A phenylalanine, a flat, oily ring on one of the target's helices, was the landmark of this site, in the company of other nonpolar side chains and a negatively charged glutamate. The target was a HigA family addiction module antidote from Halomonas, possibly just one domain of it.

Here was its sequence: MIHTNRKPSTIGEILTHEFLEPLDFSQIQLAEKMDVPPQLVNEICRGRRAVTEDIAIMLGRVFGNTPQFWLNLQQMSDLWEATHDAKR

And here was the starting design, a 71-residue minibinder: MPETLEEFLKSLQGLDYEEIMKEAEEFFKEFGFSLESPWVQEILRKAKNPEQLKAIIERWYRLMEAFEKAQ

A model of the two together, with the target as the first chain:
């Protein structure tokens, strides 16, 4: 039986659990590599700041993937919120 | 992305570590990672045997599958 109580993944949760934790990166260390204030990274991880094109480019540079990956995650997160806001 | 997680995992049956690593690199490349990505290299390096490598791929497959279906 594979049924689980699974909440939707946000871009902040993906960044935290799939990118930062496996590399043992702190939010401060990521901010240093991106050349941005740590508050910006914290807000992204908490879902309080959207990933823009500029941020997606910085993330892609740090993690070695395309900026489009991050923009796609943001678009999917936005769509999820728009279709599930009544569920909250 | 492969047609199903079960079909993808079945394709890894009988492969050794290096063969599964190649499949993992192709899998992550589909999501826009380069083969030289330090993140890909570090996450895959945490896998020390074929079972751990398959577990990493399975977790990412499920993550991306769930994200696509949350539209």
């Amino acid at each position: 039986m594979i049924h689980t109580n699974r909440k939707p993944s946000t871009i902040g949760e993906i960044l935290t659990h799939e990118f930062l934790e496996p590399l043992d990166f702190s939010q401060i260390q990521l901010a240093e590599k991106m050349d941005v204030p740590p508050q910006l990274v914290n807000e992204i991880c908490r879902g309080r700041r959207a990933v823009t094109e500029d941020i997606a480019i910085m993330l892609g540079r740090v993690f070695g993937n395309t900026p489009q990956f991050w923009l796609n995650l943001q678009q999917m997160s936005d769509l999820w919120e728009a279709t599930h806001d009544a569920k909250r | 992305m492969p047609e199903t997680l079960e079909e993808f995992l079945k394709s890894l049956q009988g492969l050794d570590y290096e063969e599964i690593m190649k499949e993992a690199e192709e899998f992550f490349k589909e999501f826009g990672f380069s083969l030289e990505s330090p993140w890909v290299q570090e996450i895959l390096r945490k896998a020390k045997n074929p079972e751990q490598l398959k577990a990493i791929i399975e977790r990412w497959y499920r993550l991306m599958e769930a994200f696509e279906k949350a539209q």

Every structure, and every gain, loss or tie, was a computed estimate rather than a measurement. Each variant was built on the best design so far, which I'll call the reference, and compared with it. Residues are the binder's unless I assign them to the target.

We began with R59T, in helix 4, and per the model, binding moved downward from the starting design. A long, positive side chain became a short, neutral one, but neither design could be placed reliably on the target, so contacts offered no explanation.

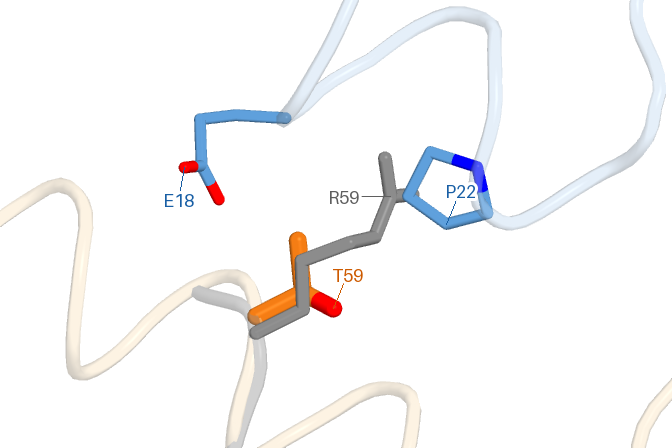
R59T near target Glu18 and Pro22, with the old side chain in gray, the new one in orange and target residues in blue. In every panel, a dashed line is a polar contact in that particular model; a bond that most other predictions lack is treated as absent in the text.

What F31L, in helix 2, produced was tighter predicted binding, and it became the reference. The binder now took up a definite position, with Leu31 just grazing the target's Phe69. So light a touch suggested that the smaller side chain helped by letting its neighbors settle.

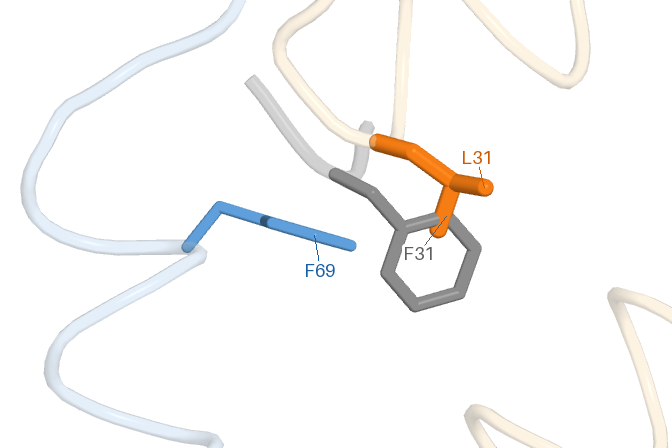
F31L beside target Phe69.

After K46S, R59S and F67E, the computed affinity was far lower. Lys46 had hydrogen-bonded to the backbone of target Pro22, Arg59 had formed a salt bridge with target Glu18, and Phe67 had nestled against target Ile14, Leu73 and Met76. No convincing complex remained. Putting a charge on that greasy patch probably hurt, though any of the three could have contributed.

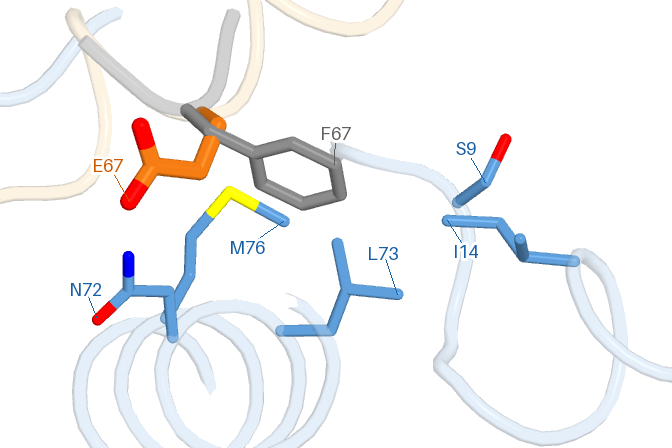
F67E among target Ile14, Asn72, Leu73 and Met76.

Honestly, the F33L, I43Y and R59V mutant looked like a big step backward in the prediction, and its placement became uncertain. Phe33, in a loop, had lain against target Phe19, Asn65 and Phe69, and Ile43, in helix 3, against target Pro22. A lost ring, a bulky tyrosine and the missing Arg59 salt bridge were all suspects.

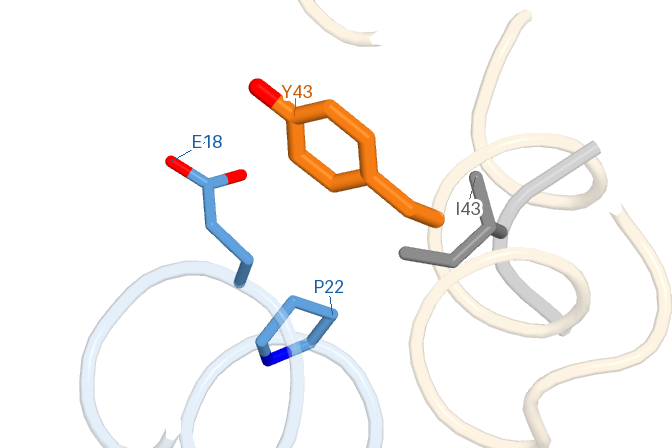
I43Y near target Glu18 and Pro22.

Against the target, the A70L variant was predicted to perform on par with the reference, and it wasn't kept. This helix 4 position traded target Met76 for target Pro8 and Trp80, while Leu63 picked up target Ile14. The longer reach apparently brought no net benefit.

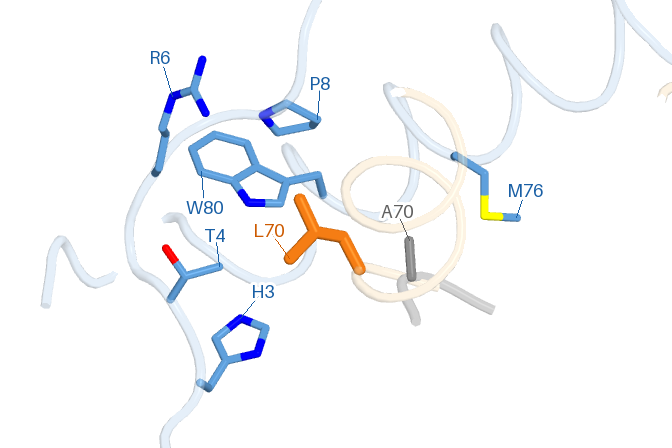
A70L with target Pro8, Met76 and Trp80.

F33Y seemed to diminish the modelled affinity, and the binder no longer docked with any certainty. The only addition was a hydroxyl, on the ring that had met target Phe19, Asn65 and Phe69. Perhaps that largely nonpolar spot lacked either room or a hydrogen-bond partner for it.

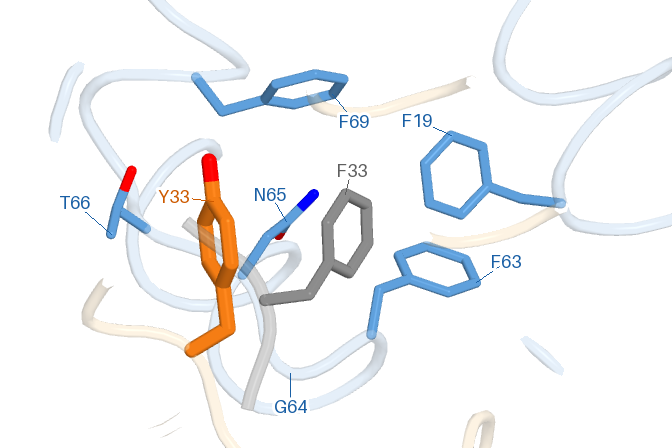
F33Y among target Phe19, Phe63, Asn65 and Phe69.

With F33S, M64L and A70L, modelled binding moved sharply downward, leaving no dependable arrangement. Met64 had touched target Phe69, and Ala70 target Met76. Since A70L alone had been neutral, suspicion fell on losing the Phe33 ring, reshaping position 64, or both.

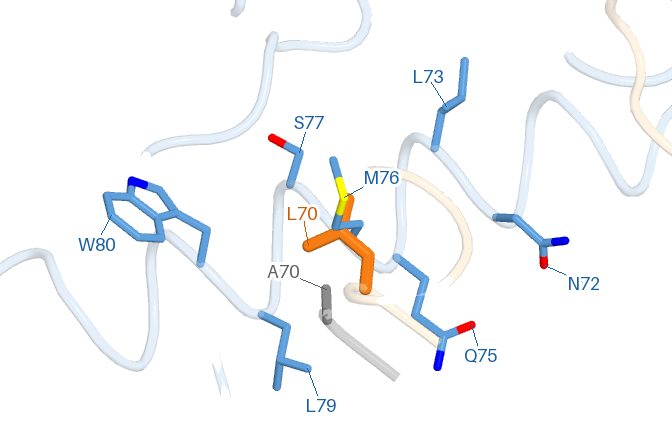
A70L near target Asn72, Gln75, Met76 and Leu79.

What I43L, L63V and A70L produced was stronger predicted binding, and all three were carried forward. Leu70 kept the alanine's contact with target Met76 and added target Pro8. Val63 still met target Glu18, while Leu43 eased off target Pro22, only brushing it and target Leu23.

Elsewhere, Trp39 gained a hydrogen bond to the backbone of target Phe19, and Lys46 leaned on target Leu23. In exchange, Gly32 lost its backbone hydrogen bond to target Thr66, Phe33 left target Phe69, and Ser37 left target Gly64. The binder seemed to have shifted toward its helix 3 contacts, and no single mutation could claim the credit.

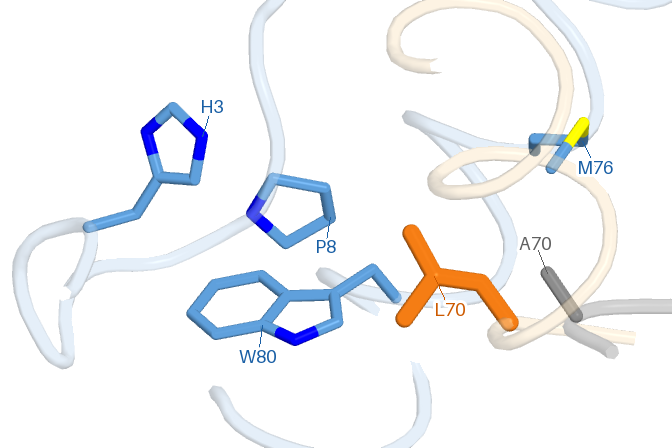
A70L with target His3, Pro8, Met76 and Trp80.

After F27L, W60F and R62A, the expected affinity was higher, giving a new reference. Positions 27 and 62 had no lasting target contact before or after. Phe60 kept the tryptophan's hold on target Glu18 and Phe19 but released target Phe69, as did Met64, and Val63 left target Glu18. Meanwhile Leu31, Phe33 and Val63 closed in on target Phe69. The smaller ring may have made room for them, although W60F was never tested alone.

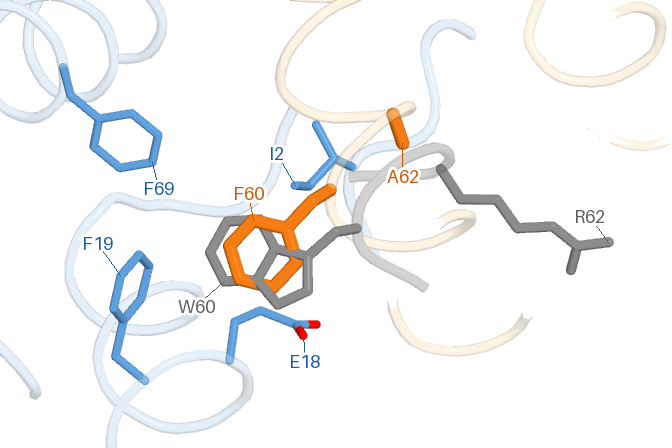
W60F and R62A with target Glu18, Phe19 and Phe69.

The V63I mutant honestly looked like an improvement in the model, and it was kept. Valine had touched target Phe69, and isoleucine, one carbon larger and similarly branched, reached target Ile14 as well. It plausibly filled a small hydrophobic gap.

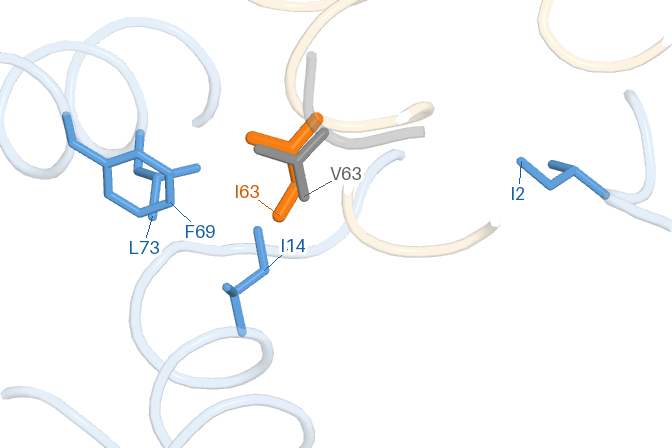
V63I near target Ile14, Phe69 and Leu73.

The F60W, I63L and L70A variant performed far worse than the reference in predicted binding. Each mutation restored a starting residue. Trp60 regained target Phe69 while Leu31 and Phe33 lost it, which fitted the idea of competition for that ring. Leu63 missed target Ile14, Ala70 kept target Met76 but lost target Asn72 and Gln75, and Arg59 no longer lay snugly against target Glu18.

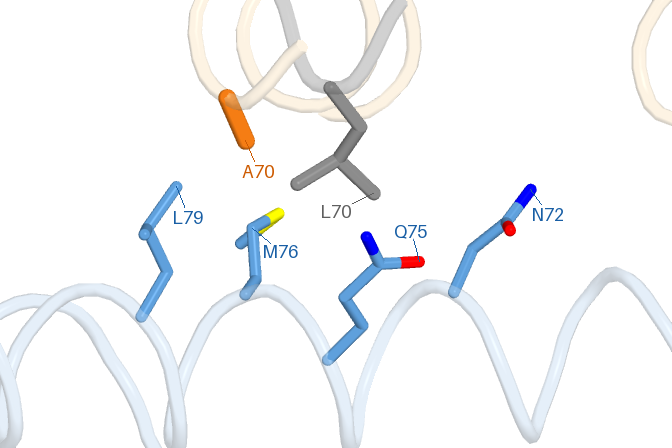
L70A with target Asn72, Gln75, Met76 and Leu79.

L9A, E42I and R59F together seemed to cut the computed affinity severely. Position 9 stayed off the interface, and position 42 stayed on target Leu23. Phe59 touched target Ile2 and Glu18 but could not replace the salt bridge. Although Gly32 recovered its bond to target Thr66, Trp39 lost its bond to target Phe19, Lys46 slipped off target Leu23, and Ile63 off target Phe69. Losing the charge pair was a likely contributor.

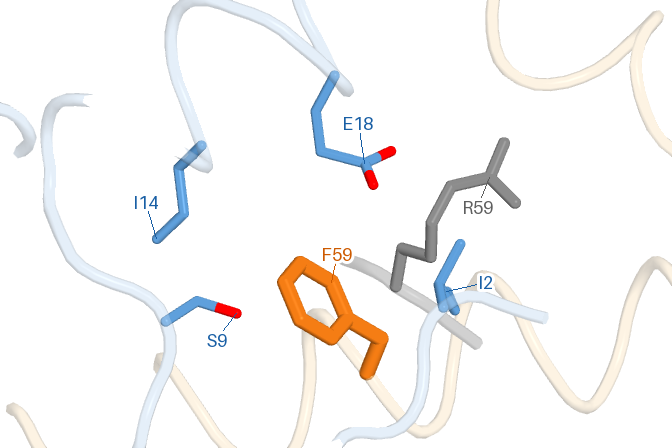
R59F near target Ile2, Ile14 and Glu18.

Per the model, binding after L43Y, F67S and L70Y fell steeply. Position 43 still rested on target Pro22. Phe67 had covered target Phe69, Asn72, Leu73 and Met76, whereas serine merely skimmed target Asn72 and Met76. Tyr70 kept target Met76 but swapped target Asn72 and Gln75 for target Leu79 and Trp80. The space vacated by Phe67 looked the likeliest cause.

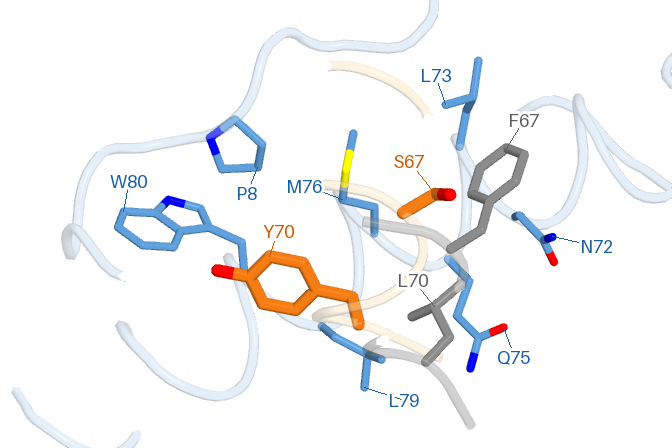
L70Y and F67S with target Asn72, Leu73, Met76, Leu79 and Trp80.

What L43W, K46A and I63N produced was much weaker predicted binding, with no trustworthy placement. Tryptophan added bulk where leucine had met target Pro22, alanine could not make the lysine's hydrogen bond, and asparagine was polar where isoleucine had met target Ile14 and Phe69. Their effects couldn't be separated.

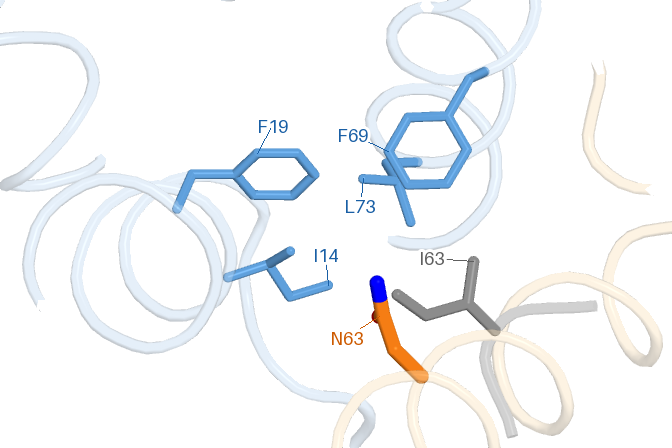
I63N among target Ile14, Phe19, Phe69 and Leu73.

After S34L, I63V and L70N, the modelled affinity was much lower, and the complex was ill defined. Ser34 had shared a backbone hydrogen bond with target Gly64. Earlier references had tolerated Val63, so I'd look first to a disturbed loop, or to polar asparagine replacing the leucine beside target Met76.

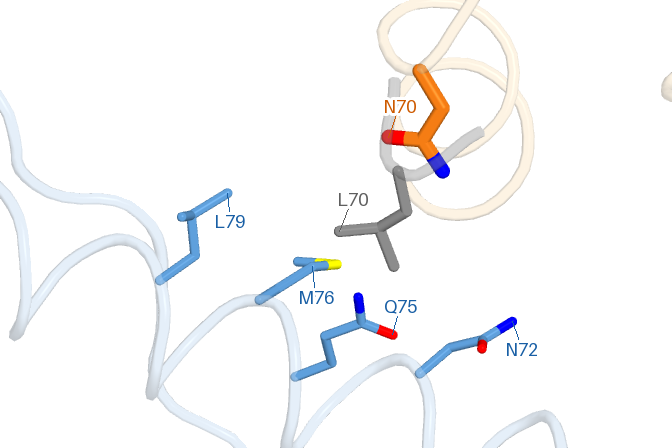
L70N near target Asn72, Gln75, Met76 and Leu79.

Frankly, the L31P, R59N and F60M mutant looked like a major setback in the calculation, and it found no clear seat on the target. Proline may have distorted helix 2 where it met target Phe69. The other mutations removed the charge paired with target Glu18 and the ring lying on target Phe19.

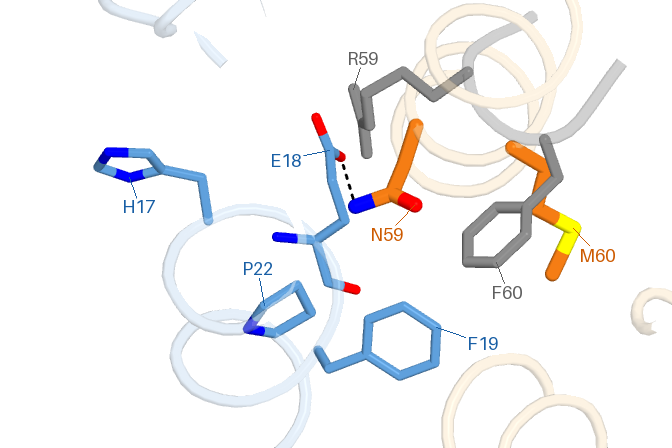
R59N and F60M with target His17, Glu18, Phe19 and Pro22.

Against the target, the F8M, M21K and A55D variant was predicted to outperform the reference, and it took over. These positions, in helices 1, 2 and 4, made no persistent target contact in either design, so the contacts didn't explain the gain.

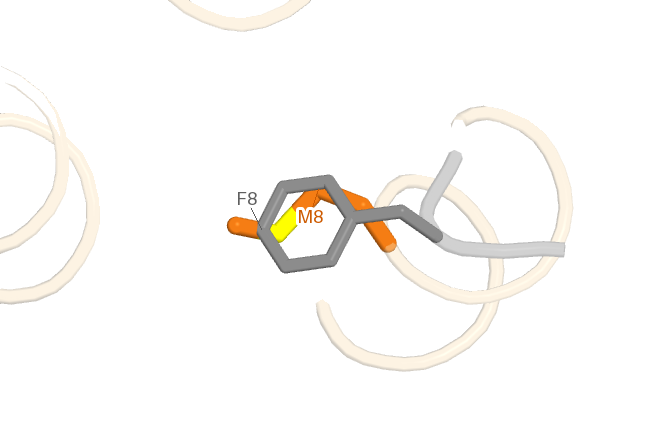
F8M, with no target residue close enough to draw.

L31V seemed to reduce the predicted affinity greatly. Leucine and valine both only grazed target Phe69, leaving the drop unexplained by contacts. Valine branches closer to the backbone and generally suits helices less well, which may have mattered.

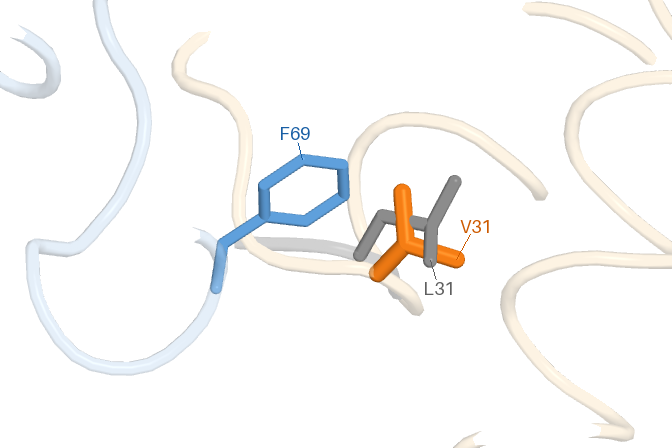
L31V beside target Phe69.

The best design overall carried F8M, M21K, F27L, F31L, I43L, A55D, W60F, R62A, L63I (by way of valine) and A70L, and it was predicted to bind far better than the start.

Here was its sequence: MPETLEEMLKSLQGLDYEEIKKEAEELFKELGFSLESPWVQELLRKAKNPEQLKDIIERFYAIMEAFEKLQ

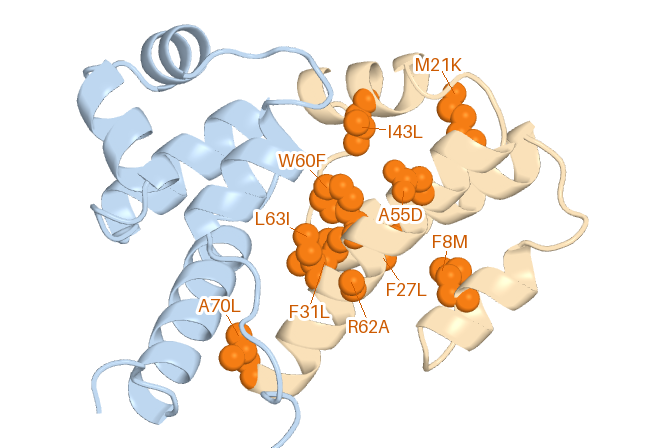
The final complex, with the target in pale blue, the binder in pale orange and side chains that differ from the start as orange spheres.

So what did this target want? The predictions favored well-fitted nonpolar side chains: Phe33 and Phe60 on target Phe19, Phe33, Ile63 and Phe67 around target Phe69, and Phe67 and Leu70 over target Asn72 and Met76. Polar contacts framed them, with Arg59 pairing with target Glu18, and Ser34, Ser37, Trp39 and Lys46 hydrogen-bonding to the target's backbone.

Single mutations supported leucine at 31, phenylalanine at 33, arginine at 59 and isoleucine at 63, while the other preferences rested on grouped mutations or contacts alone. The things to avoid, by these predictions, were removing the charge at 59, putting polar groups at 33, 63, 67 or 70, and treating similar greasy side chains as interchangeable.